# Substitutions in a minibinder against ribosome maturation factor RimM

The target is ribosome maturation factor RimM from Erysipelothrix sp.

Target sequence: MDKIKIGIIANTFGIKGELKVISESDFVEERFKVGNHLYLDQDLKVEITSFREHNNNVLIRINNLEDINLVEKYKNMEIFFDLDEIEPLEVGYYLFQLEDLDVYIKDEKVGKVIAVSKPAQTLLRIQLEDREILLPFVDAFIEKVDLDKKRVYINLIEGF

Starting binder sequence: MTYEERYNKAKKEVGEEKADEIVELAKENPDPYDALEKFLEGNYFSPKQLVVIYFFFIFLGNQ

The predicted pose of the binder on its target:
Amino acid sequence: MDKIKIGIIANTFGIKGELKVISESDFVEERFKVGNHLYLDQDLKVEITSFREHNNNVLIRINNLEDINLVEKYKNMEIFFDLDEIEPLEVGYYLFQLEDLDVYIKDEKVGKVIAVSKPAQTLLRIQLEDREILLPFVDAFIEKVDLDKKRVYINLIEGF
Amino acid sequence: MTYEERYNKAKKEVGEEKADEIVELAKENPDPYDALEKFLEGNYFSPKQLVVIYFFFIFLGNQ
């Protein structure tokens, strides 16, 4: 099977056809991007027609359905994404891609990513020479990721 | 940057209640990264908010 489970439809949200999703995916914005296709209970293909985040909730509409009465039947369905339909993320990364990267500031290796966590935002736990730090995975702190060299380049950070 | 300047930036970005929570968590957790992780549990913050929150925790941890 070339599909992965990325969440479950937990409930309807409001009366205008939004569905509350509990996401298991690392890259919510890419997986639930408007225009993407998802598979409910593995076999039912649907198209994302709206997406937003609200207080740790992922909210979607599917198939332009904008009435609660049309979407209530999807409650508790598991959501799958077809691996053959994944395109590389231009600005995002999967958690497994960020594990074990060597951490660089400019041309100097300063540490290693030893864990990646995602409560609501991706956080890198980095082992420096003699201490661990936790760094949010945001453009302010991350200069670039080089997956070919297994490196993440971070910006100079106050407090190093 | 002073405590007052950092607190006021945090208050502006996340509100007084959340800014006060940062101060309390920093008192309860000597490691600023543990305090930060607890603060971020279950809550989404924009990249701008995260930067302000992050530096406030680091500042408080170095007091």

Every structure and every effect on binding described here is a computed prediction, not a measurement.

## Design 1: N43K+Y54D

N43K+Y54D is predicted to impair binding relative to the starting design. The binder gains a positive charge in a loop and trades an aromatic ring in helix 4 for a short, acidic side chain. Neither this design nor the start can be placed reliably on the target, so contacts cannot explain the result. The start remains the best design so far.

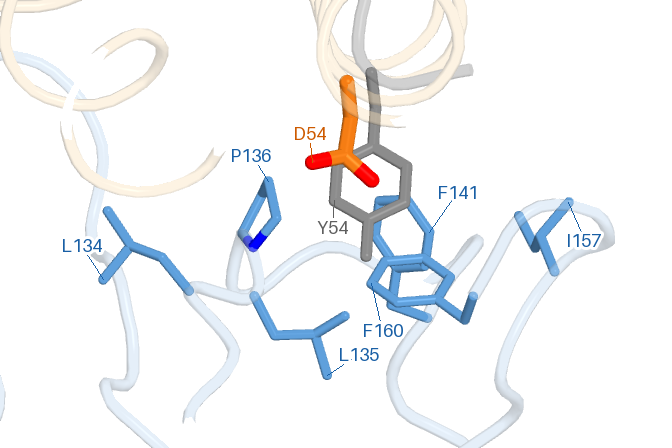
Y54D, with the old side chain in gray, the new one in orange and target residues, including Leu134, Pro136 and Phe141, in blue. Dashes in these pictures mark polar contacts in a single prediction; the text counts only contacts that most of the models share.

## Design 2: N43D

N43D is predicted to be tolerated, with no real gain. Aspartate keeps the size of the binder's loop asparagine while adding a negative charge. The binder's position on the target stays uncertain, and the substitution is not kept.

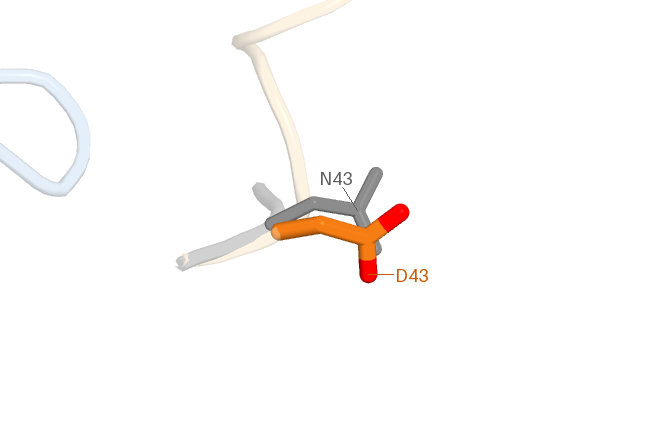
N43D, with the old binder laid onto the new pose and no target residue close enough to draw.

## Design 3: Y33H

With Y33H, predicted binding is essentially unchanged. A smaller, more polar ring replaces tyrosine in the binder's helix 3, but there is still no dependable pose in which to judge its fit. The starting design is retained.

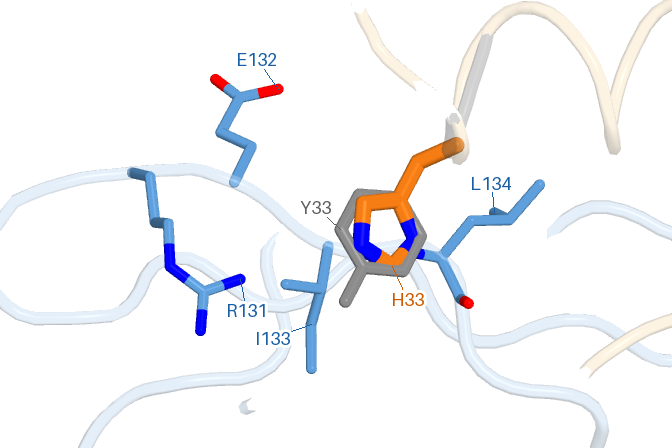
Y33H near target residues Arg131, Glu132, Ile133 and Leu134, with the old binder laid onto the new pose.

## Design 4: R6Y+L40N

The pair R6Y+L40N is predicted to make little difference to binding. The binder's helix 1 exchanges a charge for an aromatic ring, while helix 3 exchanges a hydrophobic side chain for an amide. The pose remains unresolved, and neither substitution is adopted. A neutral pair can mean two harmless changes or two that cancel.

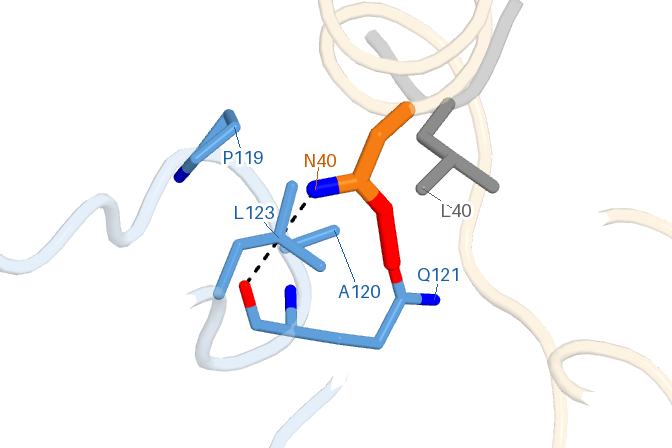
L40N beside target residues Pro119, Ala120, Gln121 and Leu123.

## Design 5: N43Y+I58S

N43Y+I58S is predicted to be damaging. It puts a large ring in the binder's loop and a small polar group in place of a hydrophobic one in helix 4. Without a trustworthy pose, the cause cannot be traced. The start is still the best design so far.

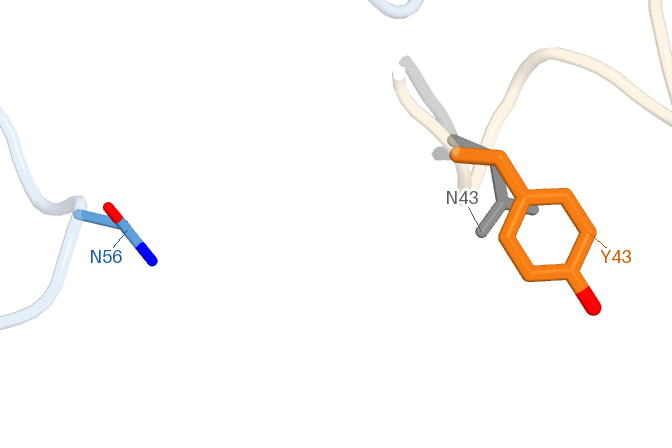
N43Y with target residue Asn56.

## Design 6: R6Y

On its own, R6Y is predicted to improve binding. The binder now takes up a defined position, with its Tyr6 resting against the target's last residue, Phe160, and hydrogen bonding to that residue's backbone. Tyrosine plausibly suits this spot because it offers both a ring for nonpolar contact and a hydroxyl for a polar partner.

R6Y is carried forward. Since it brought no gain in design 4, the accompanying L40N probably offset its benefit.

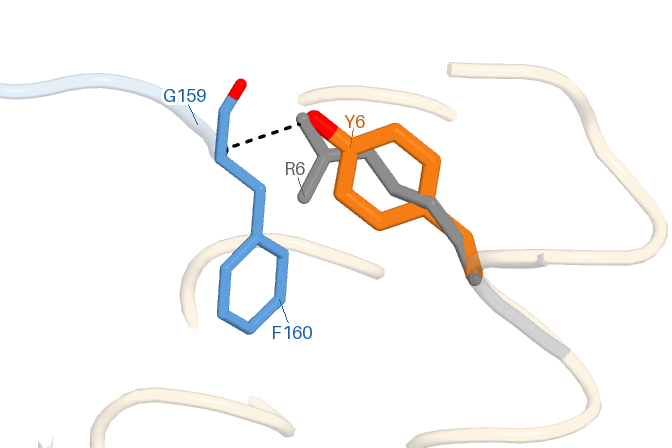
R6Y beside target residues Gly159 and Phe160, with the old binder laid onto the new pose.

## Design 7: Y54Q+F55H

Y54Q+F55H is predicted to impair binding severely. In the best design so far, these two rings on the binder's helix 4 cover a largely hydrophobic patch. Tyr54 lies against the target's Pro136 and Phe141, while Phe55 meets its Ile4, Phe141 and the stretch from Ile157 to Phe160.

With glutamine and histidine in their place, the defined pose disappears. More polar side chains probably make poor partners for this patch, although their separate effects are unknown. Both original rings stay.

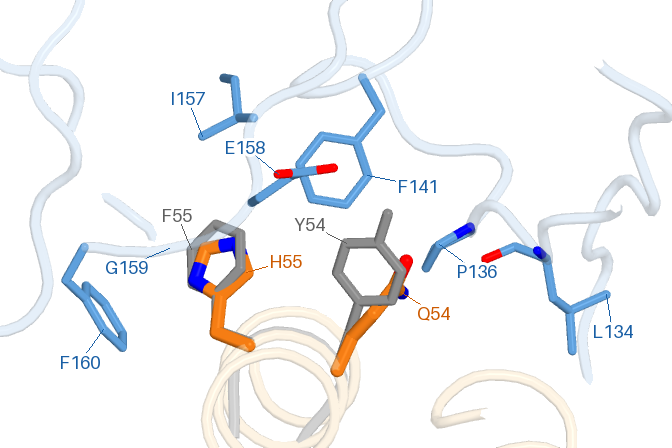
Y54Q+F55H laid onto the earlier design's pose, near target residues Pro136, Phe141, Ile157 and Phe160.

## Design 8: L36M+E41V

L36M+E41V is predicted to be highly advantageous. The binder's Leu36, in helix 3, only grazes the target's Leu123 and Leu134, whereas the longer, flexible Met36 settles against Leu134. In the following binder loop, Glu41 has no lasting partner, but Val41 sits against the target's Pro119.

Other contacts form as well. The binder's Leu40 reaches target Pro119, its Gly42 makes a backbone-to-backbone hydrogen bond with that proline, and its Pro47 meets target Glu87. A closer nonpolar fit seems to seat the whole segment better, though neither substitution can be credited alone. Both enter the best design so far.

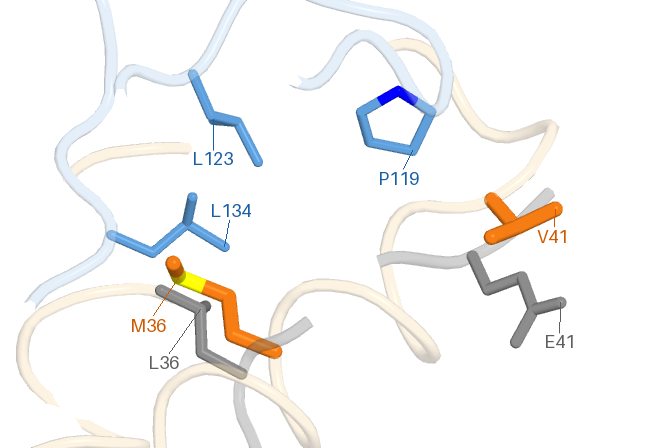
L36M+E41V with target residues Pro119, Leu123 and Leu134.

## Design 9: L50V+I58R

A large loss of binding is predicted for L50V+I58R, both in the binder's helix 4. Val50 keeps leucine's contact with the target's Pro136 and adds one with Gln121. The binder's Ile58 lies against target Glu158, but Arg58 only brushes that residue and Ile157, forming no salt bridge despite the nearby acid.

The binder also loses the hydrogen bond from Tyr6 to target Phe160 and the contact between Pro47 and target Glu87. Poorer packing at position 58 may contribute, but the valine cannot be cleared. The pair is discarded.

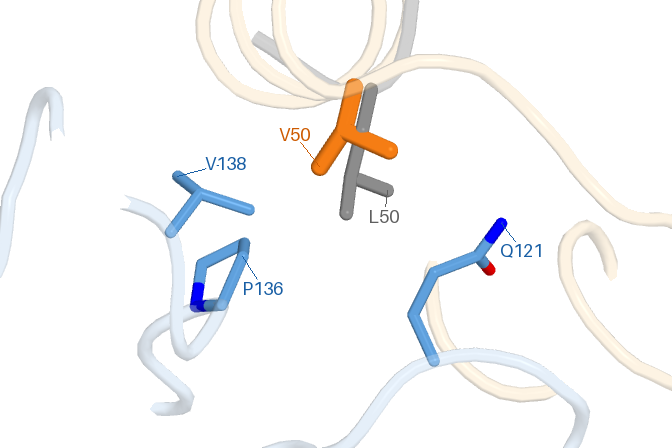
L50V with target residues Gln121, Pro136 and Val138.

## Design 10: E13S+E37Y

E13S+E37Y is predicted to be very damaging. In the binder's helix 1, Ser13 removes a glutamate that sits close to the like-charged Asp2 of the target, which should, if anything, relieve repulsion. In helix 3, Glu37 hydrogen bonds to the target's Ser117, forms a salt bridge with its Arg125 and touches its Leu134.

Tyr37 gives up both polar interactions and lies against target Pro119, Leu123 and Leu134. The binder's Leu40 loses target Pro119, while its Leu50 gains target Gln121. The likeliest reading is that added nonpolar contact cannot replace the acid's pairing, although the substitutions are not tested separately. Neither is kept.

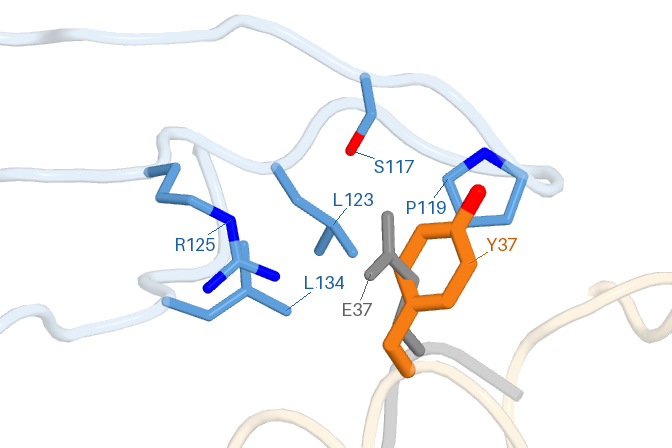
E37Y among target residues Ser117, Pro119, Leu123, Arg125 and Leu134.

## Design 11: M36V+G42V

Combining M36V+G42V is predicted to impair binding greatly. The binder's shorter Val36 no longer reaches target Leu134, and Val42 lacks glycine's backbone hydrogen bond to target Pro119.

The binder's helix 1 also seems to shift: Tyr6 loses its hydrogen bond to target Phe160, and Lys9 its salt bridge with target Asp2. Glu13 is no longer near that aspartate, and the binder's Tyr54 gains a hydrogen bond to the backbone of target Leu134, but these changes evidently do not compensate. Met36 and Gly42 are retained.

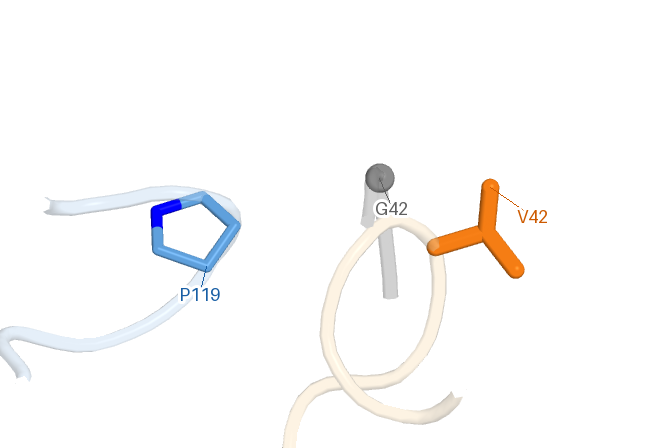
G42V beside target residue Pro119.

## Design 12: K12R

K12R is predicted to be tolerated, leaving binding about the same. Neither side chain at this position in the binder's helix 1 has a steady target partner, and the charge is preserved. The binder's Pro47 loses contact with target Glu87 at no apparent cost. The best design so far is unchanged.

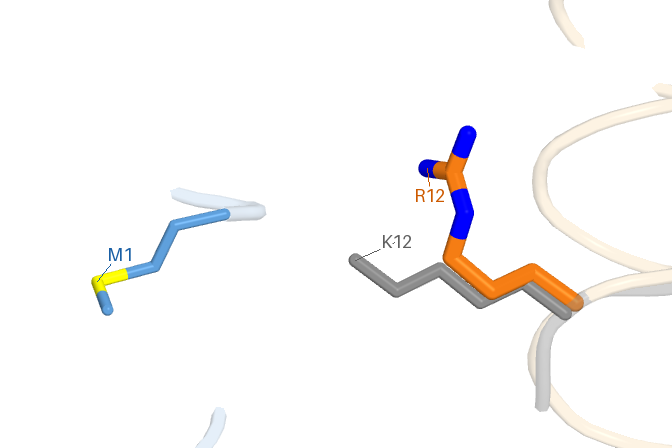
K12R near target residue Met1.

## Design 13: G42F

The single substitution G42F is predicted to be severely damaging. The binder's backbone hydrogen bond to target Pro119 disappears, and the new ring finds no stable partner. The binder's Leu50 gains target Gln121, but its Tyr6 loses the hydrogen bond to target Phe160, and its Lys9 parts from target Asp2 and Phe160.

Valine at this position lost the same bond to Pro119 in design 11. Glycine, having no side chain, probably allows a close approach or a loop conformation that these larger residues cannot match. It stays in place.

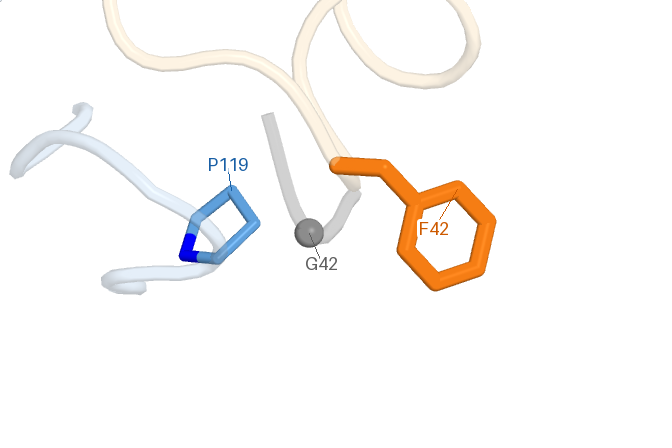
G42F beside target residue Pro119.

## Design 14: Y6R+L40Y

Y6R+L40Y is predicted to impair binding sharply. It removes the binder tyrosine that engages target Phe160 and puts a bulkier ring in place of the binder's Leu40, which fits against target Pro119 and Leu123. The complex can no longer be modelled with confidence.

Undoing the advantageous substitution of design 6 probably accounts for some of the loss. Crowding by Tyr40 may add to it, but this pair cannot show that. Both substitutions are dropped.

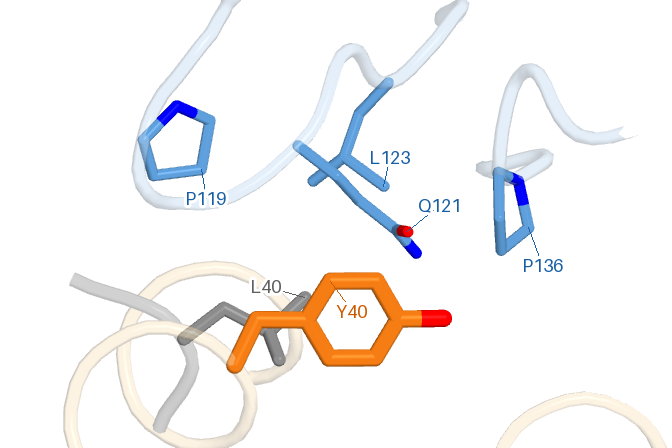
L40Y with target residues Pro119, Gln121, Leu123 and Pro136.

## Design 15: Y33F+N43R

Y33F+N43R is predicted to improve binding. The binder's Phe33 keeps tyrosine's contacts with Ile133 and Leu134 on a target strand, but gives up a hydrogen bond to target Glu158. In the binder's loop, Arg43 only skims target Ala120 and Gln121, as asparagine does. The binder's Leu50 loses contact with target Pro136.

These contacts do not explain the gain, and either substitution could be responsible. They do suggest that the hydroxyl at position 33 is dispensable. Both are carried into the best design so far.

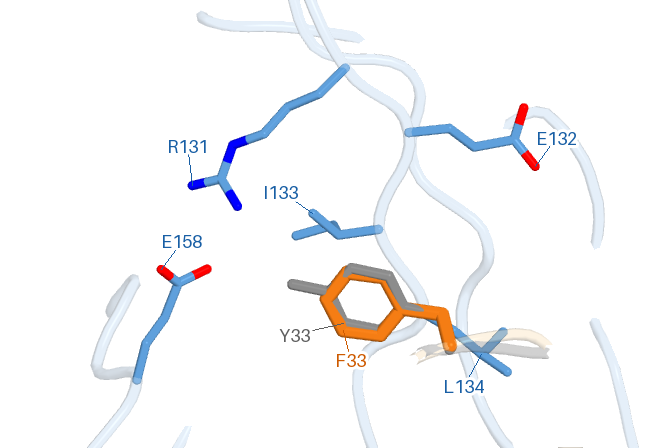
Y33F with target residues Glu132, Ile133, Leu134 and Glu158.

## Design 16: D34S

D34S is predicted to be highly damaging. Asp34, in the binder's helix 3, forms a salt bridge with the target's Arg125, whereas the short, neutral serine makes no lasting contact. Renewed contact between the binder's Leu50 and target Pro136 does not make up the loss.

Because only one residue changes, this is good evidence that the modelled interface depends on the acid. Asp34 and Glu37 lie about a helical turn apart on the binder, so both can face the same arginine. Asp34 is retained.

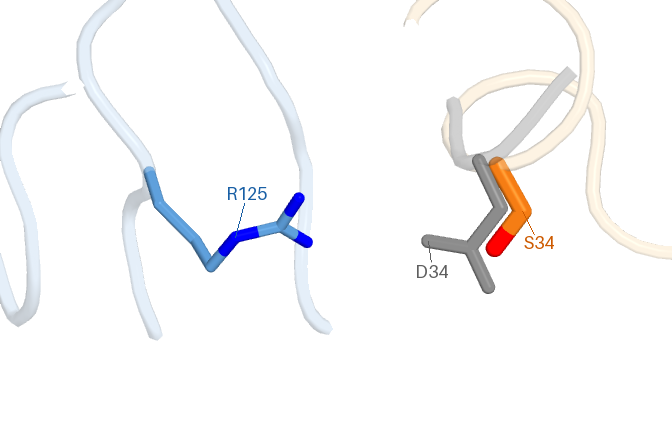
D34S beside target residue Arg125.

## Design 17: F33Y+Y54W

For F33Y+Y54W, the prediction is that binding is greatly impaired. The binder's restored Tyr33 touches target Ile133 and Leu134 but does not recover its hydrogen bond to Glu158. Its Trp54 keeps tyrosine's contacts with target Leu135, Pro136 and Phe141 and adds a hydrogen bond to the backbone of Leu134.

Elsewhere, the binder's Leu50 regains target Pro136, but its Tyr6 loses the hydrogen bond to target Phe160, its Leu40 leaves target Pro119 and its Phe55 leaves target Gly159. The larger indole may nudge the binder out of position, although the reversion at 33 could also contribute. The pair is not kept.

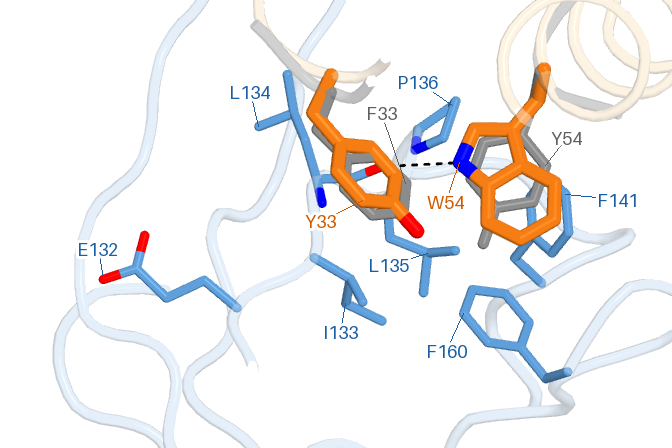
F33Y+Y54W with target residues Ile133, Leu134, Leu135, Pro136 and Phe141.

## Design 18: K48R

K48R is predicted to have no appreciable effect on binding. Like lysine, arginine at this position in the binder's helix 4 forms salt bridges with the target's Asp2 and Asp84 and lies against its Leu83. Either long, positively charged side chain appears to suit this acidic site, and Lys48 stays.

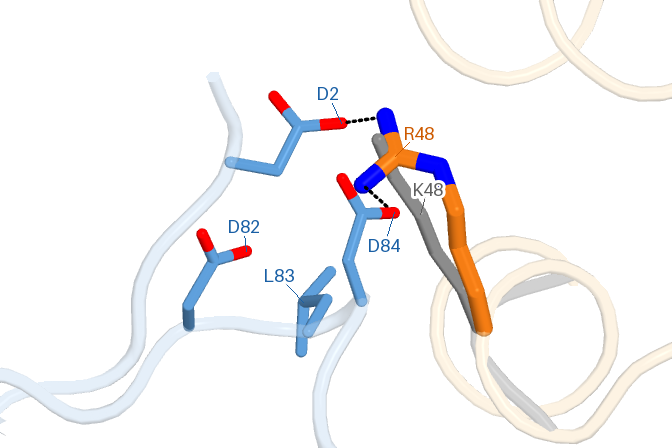
K48R with target residues Asp2, Asp82, Leu83 and Asp84.

## The final design

The best design overall is design 15, which carries R6Y+Y33F+L36M+E41V+N43R. It is predicted to bind far better than the start, and its interface is modelled with confidence.

Final binder sequence: MTYEEYYNKAKKEVGEEKADEIVELAKENPDPFDAMEKFLVGRYFSPKQLVVIYFFFIFLGNQ

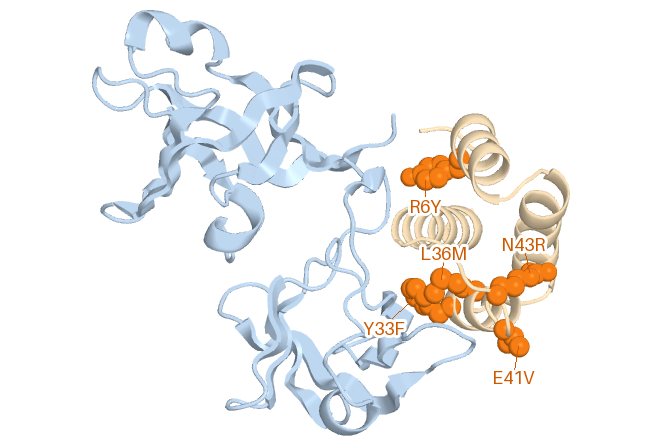
The final complex, with the target in pale blue, the binder in pale orange and the side chains that differ from the start as orange spheres.

## What the predictions favor against RimM

The predictions favor a broad nonpolar contact surface. On the binder, Tyr6 engages target Phe160, while Tyr54 and Phe55 cover the patch around target Pro136, Phe141 and Ile157. The binder's Phe33, Met36, Leu40 and Val41 supply hydrophobic partners for target Ile133, Leu134, Leu123 and Pro119. Apart from Tyr6, the evidence for these residues comes mainly from paired substitutions.

They also favor matched charges and a close backbone approach. Acids at binder positions 34 and 37 pair with target Arg125, with the firmest evidence for Asp34. Lysine or arginine at binder position 48 suits target Asp2 and Asp84, and glycine at binder position 42 permits the backbone hydrogen bond to target Pro119.

The changes to avoid are removing those acids, adding a side chain at position 42 and making positions 54 and 55 more polar together. Larger rings at 40 and 54, and serine or arginine at 58, are also suspect, though each appears only alongside another substitution. A new local contact is not enough reason to keep a substitution, since several designs gain one while losing interactions elsewhere and are predicted to bind much less well.